The target is a ferritin-like protein from Lactobacillus iners.

Target sequence: MKYPKTKEILNEAVADLIKLHLVVHQHHWYMRGERFLKLHPYLDEVMDELSEQLDLAAERIVILDGNPCSSLKEVLEKSKIKESEGDYNLTINERFSIIVDDLRQLRDLYQKGIRISAEEGDDSTNDMLILFNTSVEKRIWMMSAELDQAPKNDD

Starting nanobody, numbered sequentially along the chain like the target: QVQLVETGGGLVQAGGSLRLSCAASGSIDDILLMGWFRQAPGKEREFVATISRYDGYAYYADSVKGRFTISRDNGKNMVYLQMHSLKPEDTAIYYCAALDNHDFRDVNAVTYWGQGTQVTVSS

Here is the predicted structure of the unmutated complex.
């Protein structure tokens, strides 16, 4: 096995992406408030990006002769993303703050994967995760700006 | 394991101010939120305020909005609750809380509790 640690990181990403997609979808469904007409469809864009990253990560595992995480049991065992039942009493700002914190967890995982794939010499995965990291940092910035907050990507 | 130590409680006249502090130590890497819950005599423990450890976004109970301000230090190991315009109904034991999740107002979602500090507001 040439890239065992890289495949494990990719599988953690697959699990986190599956779970976070549902978390963002839940906020999309339960959202109410003044900015709803603008921000409800904005979460579709976030979900689309998560779905694209999920497919690329899972397929990279298959390309490397691996077994991507593909059942809810595996997702719950592997992902550190926290979830809760839907709650109509959350404000849009509270929902965005929650999503930003979850995106930072995903970004931290991508940065770990960038280091591990470089160490194992998997240049193709390294390049892919760098692009994922770029995308997630941009989302953190945009959603933080909606909250009147700095992106804090250089902390 | 995370340890939380509160300071700053005491007796204050109605309309007065107090500042509570909470120091966190131990394995804090998984902590997402820190904040304060309180328990008045004969009542259940209730949410007061929490703050995101990373982006600093603050969550407040409706009963304290505009009067209380939660903040954190640059190290993200200290959390403060600045209380202004205190009322007798703010009298309670104030507990520092740490959460490894986003359920910022749910008593049952708190991962670690401090020992509590008494705040008494006299009329």
């Amino acid at each position: 096995m040439k890239y065992p640690k890289t495949k494990e990181i990719l599988n953690e990403a697959v699990a986190d992406l599956i779970k976070l997609h549902l978390v963002v979808h839940q906020h999309h469904w339960y959202m109410r408030g003044e900015r709803f007409l603008k921000l409800h469809p904005y979460l579709d864009e976030v979900m689309d990006e998560l779905s694209e990253q999920l497919d690329l990560a899972a397929e990279r595992i298959v390309i490397l002769d691996g077994n991507p995480c593909s059942s809810l049991k595996e997702v719950l065992e592997k992902s550190k993303i926290k979830e809760s039942e839907g709650d109509y009493n959350l404000t849009i700002n509270e929902r965005f703050s929650i999503i930003v914190d979850d995106l930072r967890q995903l970004r931290d995982l991508y940065q770990k994967g960038i280091r591990i794939s470089a160490e194992e010499g998997d240049d193709s995965t390294n390049d892919m995760l760098i692009l994922f990291n770029t995308s997630v940092e941009k989302r953190i910035w945009m959603m933080s700006a909606e909250l009147d907050q700095a992106p804090k990507n250089d902390d | 394991q995370v340890q939380l130590v509160e300071t700053g409680g005491g007796l204050v006249q109605a309309g007065g101010s107090l500042r509570l502090s909470c120091a966190a130590s131990g394995s804090i890497d998984d902590i997402l939120l820190m904040g304060w819950f309180r328990q008045a005599p004969g009542k259940e423990r209730e949410f007061v305020a929490t703050i995101s450890r990373y982006d600093g976004y603050a969550y407040y109970a409706d009963s304290v909005k505009g009067r209380f301000t939660i903040s954190r230090d640059n190290g993200k190991n200290m959390v403060y609750l600045q209380m202004h315009s205190l009322k007798p109904e703010d009298t309670a034991i104030y507990y520092c809380a740490a959460l490894d999740n986003h359920d910022f107002r749910d008593v049952n979602a708190v991962t670690y509790w401090g020992q509590g500090t008494q705040v008494t507001v006299s009329s």

All structures and outcomes here are computed predictions, and none has been measured.

The first variant mutates the binder's Tyr54 to Arg in CDR2, and the predicted effect is positive. Tyrosine lies against the target's Arg104. Arginine keeps that contact and adds a salt bridge to the target's Asp101, on a helical stretch. A long, positively charged side chain seems able both to pack and to reach the acid. This variant becomes the incumbent, the best design so far and the basis for further mutation.

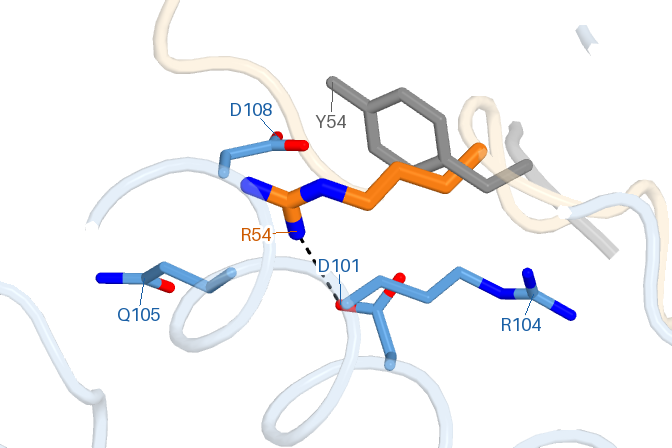
Tyr54 to Arg near target Asp101, Arg104, Gln105 and Asp108, with the old side chain gray, the new one orange and target residues blue. The close-ups each come from a single predicted structure, whose polar contacts are dashed; only those that persist from model to model count as bonds in the text.

Changing Phe104 to Met in the binder's CDR3 has a strongly negative predicted effect. The phenylalanine rests on the target's Leu90 and Glu94, whereas the methionine variant cannot be placed reliably on the target. Both side chains are hydrophobic, so the flat, rigid shape of the ring probably matters. Phe104 stays.

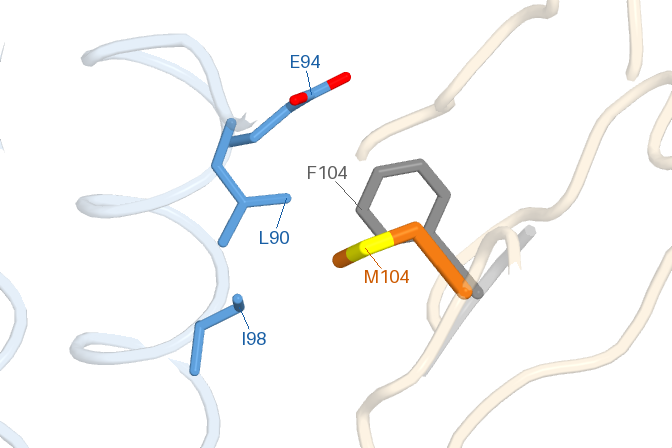
Phe104 to Met, with target Leu90, Glu94 and Ile98.

Next, the binder's Tyr57 to Arg in CDR2 is combined with Asp100 to Glu in CDR3. The predicted effect is sharply negative, and no dependable complex emerges. In the incumbent, Tyr57 contacts the target's Asn93, Ser97 and Leu147, while Asp100 forms a salt bridge with its Lys82. Either a new charge on that patch or a longer acid could be responsible. Neither mutation is kept.

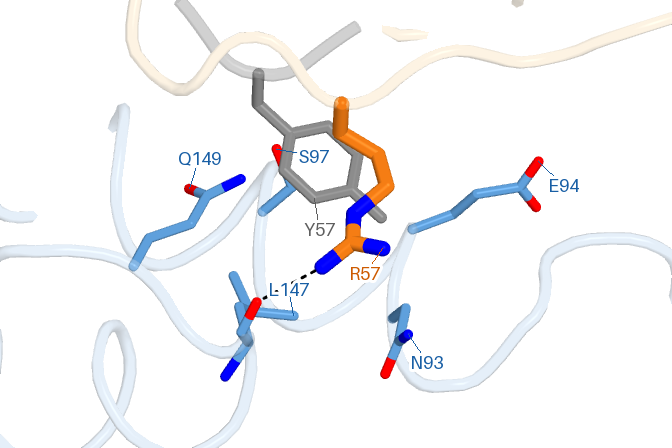
Tyr57 to Arg, with target Asn93, Glu94, Ser97, Leu147 and Gln149.

For Leu32 to Lys in the binder's CDR1, the predicted effect is positive. Leucine only grazes the target's Lys82 and Asp101. Lysine makes a salt bridge to Asp101 and a hydrogen bond to the target's Gln105, which suggests that this polar surface suits a long side chain with a charged tip. The variant takes over as incumbent.

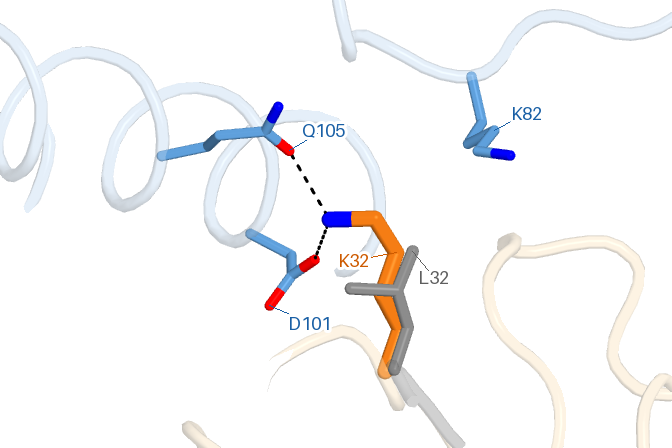
Leu32 to Lys, with target Lys82, Asp101 and Gln105.

Pairing the binder's Tyr59 to Gly in CDR2 with Asp100 to Phe produces a large negative predicted effect, with no credible binding position. Tyr59 normally leans on the target's Glu94 and hydrogen-bonds to its Ser97. Glycine has no side chain to do this, and phenylalanine cannot replace the charge that pairs Asp100 with the target's Lys82. The two losses cannot be separated, and the incumbent stands.

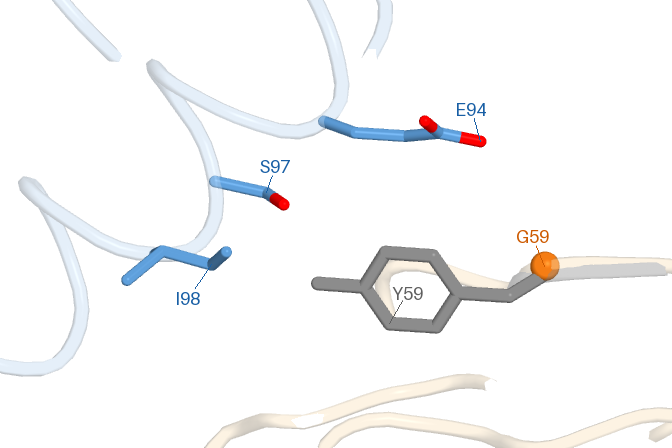
Tyr59 to Gly, overlaid on the earlier design's pose, with target Glu94, Ser97 and Ile98.

Mutating the binder's Ser52 to Phe in CDR2 is positive in its predicted effect. In the incumbent, serine hardly reaches the target's Asp101, but the ring covers Ser97, Ile98 and Asp101, apparently filling spare room along the helix.

Other contacts shift too. The binder's Arg54 pairs with Asp101 in place of Lys32 and no longer sits close to the like-charged target Arg107. The binder's Lys32 settles against the target's Lys82, its Asp30 gains a salt bridge to the target's Lys80, and its Tyr57 leaves the target's Asn93. Phe52 is carried forward.

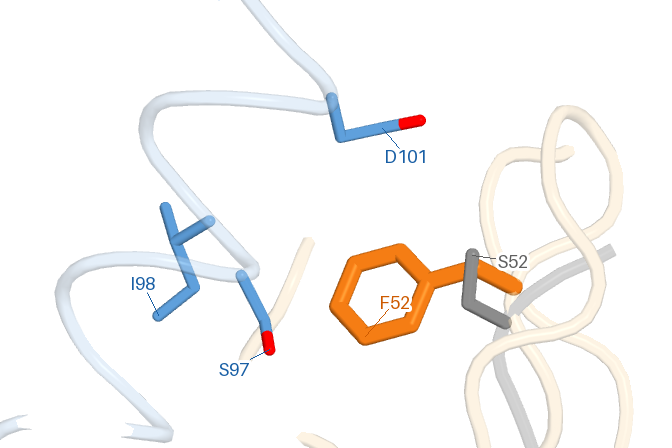
Ser52 to Phe, with target Ser97, Ile98 and Asp101.

Two mutations in the binder's CDR2, Arg53 to Trp and Tyr57 to Val, together have a positive predicted effect. Neither residue at position 53 touches the target consistently. Tyr57 contacts the target's Leu147 and Gln149, while valine keeps only Gln149, and the binder's Tyr59 loses a hydrogen bond to the backbone of target Glu94. These contacts do not explain the gain, and neither mutation can be credited alone. Both enter the incumbent.

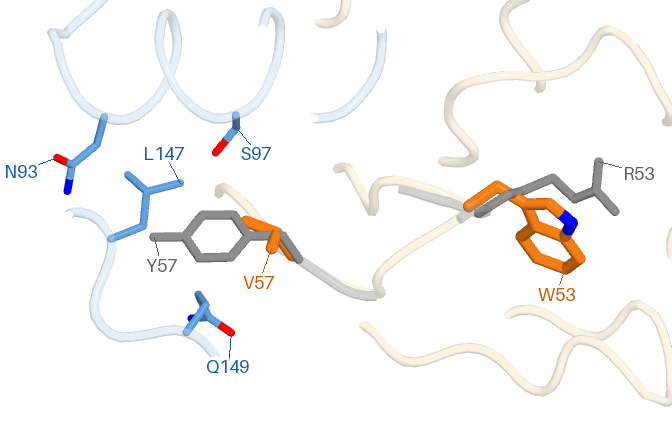
Tyr57 to Val and Arg53 to Trp, with target Asn93, Ser97, Leu147 and Gln149.

When the binder's Asp30 to Trp in CDR1 accompanies Phe52 to Gln, the predicted effect is strongly negative. The complex can no longer be modelled with confidence. Tryptophan cannot form the salt bridge to the target's Lys80, and polar glutamine is probably a poor substitute for a ring lying over the target's Ser97, Ile98 and Asp101. Either change may contribute, and both are dropped.

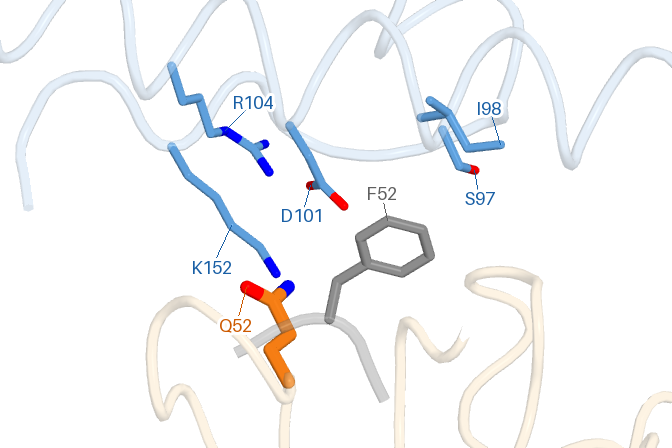
Phe52 to Gln, with target Ser97, Ile98, Asp101, Arg104 and Lys152.

The binder's Tyr59 to Pro gives a negative predicted effect. Tyrosine lies along the target's Asn93, Glu94 and Ser97, hydrogen-bonding to the Asn93 backbone and to Ser97. Proline merely brushes Glu94. The binder's Lys32 regains its salt bridge to target Asp101, but Arg54 loses its own and moves near the target's Arg107. Tyrosine, which stays, seems to steady the wider interface with its ring and hydroxyl.

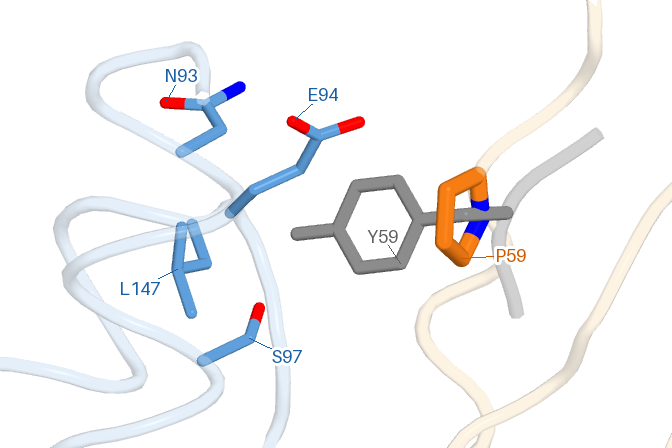
Tyr59 to Pro, with target Asn93, Glu94, Ser97 and Leu147.

With the binder's Asp30 to Asn, the predicted effect is neutral. The salt bridge to Lys80, in a target loop, disappears, and asparagine finds no lasting partner. That bridge therefore appears to add little, as is common for charge pairs exposed to water. The incumbent retains Asp30.

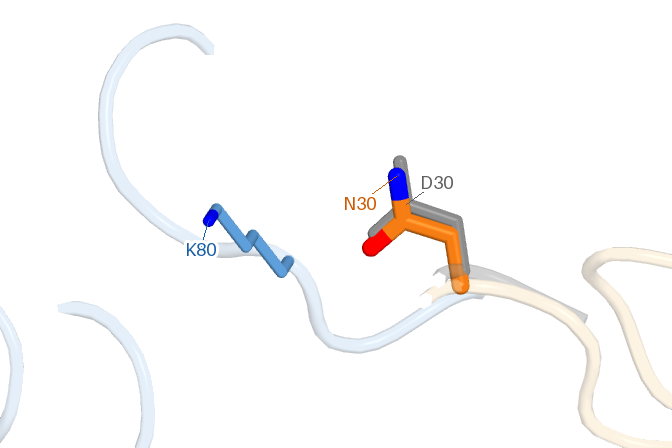
Asp30 to Asn, with target Lys80.

A negative predicted effect follows from Asp103 to Tyr in the binder's CDR3. Aspartate hydrogen-bonds to Ser84 in a target loop, whereas tyrosine only rests against it. The binder's Phe104 gains contact with the target's Leu90, but Arg54 loses its salt bridge to the target's Asp101. The bulky ring may shift how the nanobody sits, and it is not adopted.

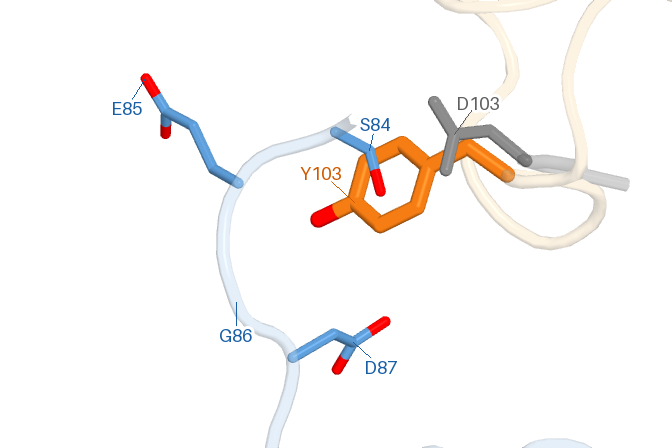
Asp103 to Tyr, with target Ser84, Glu85, Gly86 and Asp87.

Mutating the binder's Arg54 to Leu also has a negative predicted effect. In the incumbent, arginine forms salt bridges with the target's Asp101 and Asp108 and lies against its Arg104 and Gln105. Leucine keeps only the Arg104 contact, much like the original tyrosine. Packing alone seems to be worth less here than packing combined with charge pairing, so Arg54 remains.

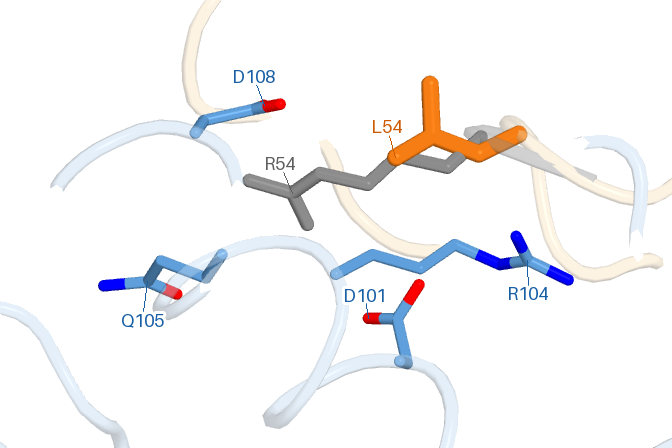
Arg54 to Leu, with target Asp101, Arg104, Gln105 and Asp108.

For the binder's Asp103 to Glu, the predicted effect is negligible. Glutamate touches the target's Ser84 without making the hydrogen bond. That bond thus looks dispensable, and the penalty for tyrosine more likely reflects its bulk or lack of charge. The incumbent is unchanged.

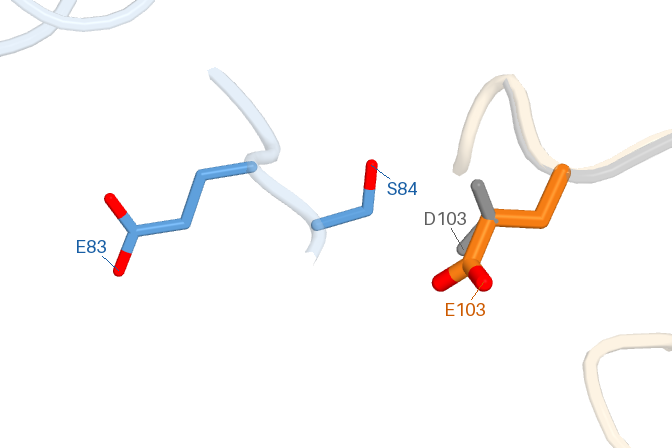
Asp103 to Glu, with target Glu83 and Ser84.

The predicted effect of Asn101 to Glu in the binder's CDR3 is negative. Both side chains lie against the target's Lys82, and the added charge yields no salt bridge. Meanwhile, the binder's Arg54 loses its contacts with the target's Asp101 and Gln105. An extra acid beside the binder's Asp100 may disturb the loop, though the local contacts do not show how. Asn101 is retained.

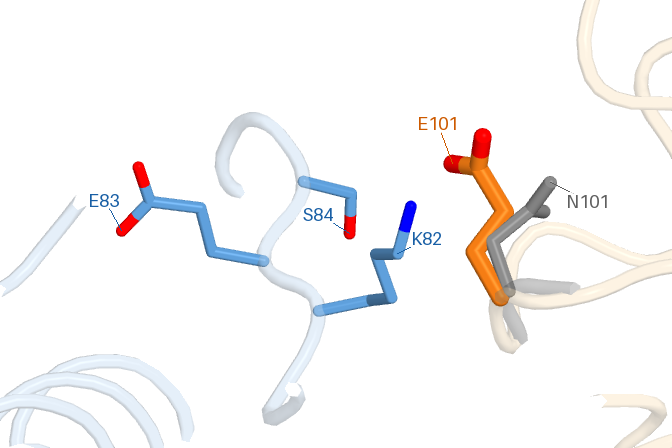
Asn101 to Glu, with target Lys82, Glu83 and Ser84.

Combining the binder's Arg54 to Lys with Asp103 to His has a strongly negative predicted effect, leaving the binding position uncertain. Lysine keeps the charge but lacks the broad guanidinium group that may let arginine span the target's Asp101 and Asp108. Histidine puts a ring in place of the acid facing the target's Ser84. Neither is tested alone, so the cause is unresolved and the incumbent holds.

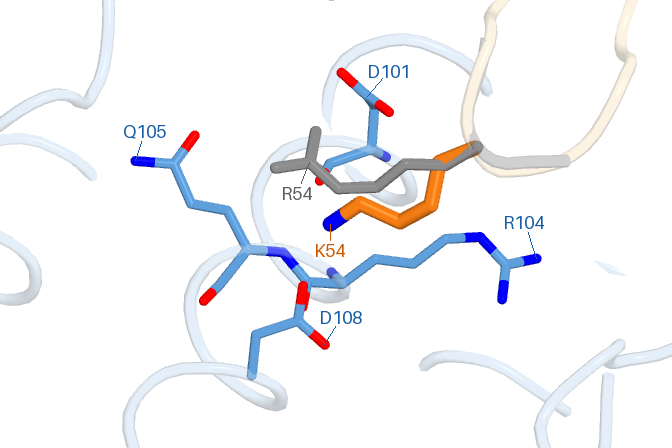
Arg54 to Lys, overlaid on the earlier design's pose, with target Asp101, Arg104, Gln105 and Asp108.

Reverting the binder's Phe52 to Ser is strongly negative in its predicted effect. Without the ring over the target's Ser97, Ile98 and Asp101, no reliable complex is found. Earlier designs tolerate serine here, so the incumbent seems to have become dependent on this packing, perhaps through its changes at positions 53 and 57. Phe52 stays.

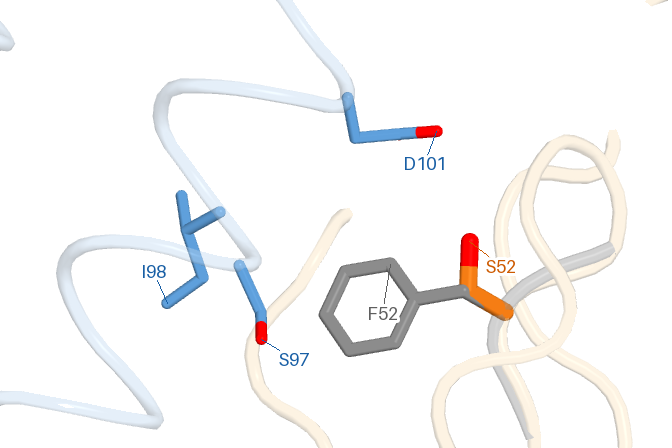
Phe52 to Ser, overlaid on the earlier design's pose, with target Ser97, Ile98 and Asp101.

The best design overall carries Leu32 to Lys, Ser52 to Phe, Arg53 to Trp, Tyr54 to Arg and Tyr57 to Val. It is predicted to be far better than the starting nanobody, and its interface is modelled with confidence.

Final sequence: QVQLVETGGGLVQAGGSLRLSCAASGSIDDIKLMGWFRQAPGKEREFVATIFWRDGVAYYADSVKGRFTISRDNGKNMVYLQMHSLKPEDTAIYYCAALDNHDFRDVNAVTYWGQGTQVTVSS

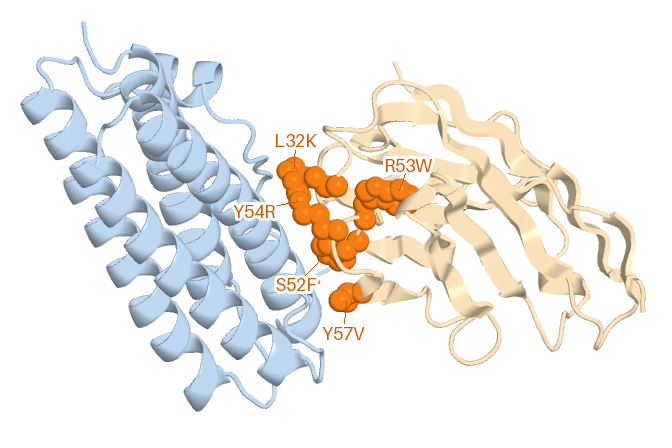
The whole final complex, with the target pale blue, the binder pale orange and side chains that differ from the start as orange spheres.

On this target, the predictions favor aromatic packing and well-placed positive charge along the helical surface from Asn93 to Asp108. The binder does best with phenylalanine at 52 over the target's Ser97, Ile98 and Asp101, tyrosine at 59 against its Asn93 and Ser97, and phenylalanine at 104 on its Glu94. Arginine at binder position 54 pairs with the target's Asp101 and Asp108, while lysine at 32 reaches its Lys82 and Gln105. Trp53 and Val57 are supported only as a pair. The binder's Asp100, which pairs with target Lys82, is prudent to keep, although it is never changed alone.

There is more freedom opposite the target's Lys80 and Ser84, where the binder accepts asparagine at 30 and glutamate at 103. The predictions disfavor removing the binder's rings at 52, 59 or 104, an uncharged residue at 54, an acid at 101 and a bulky ring at 103.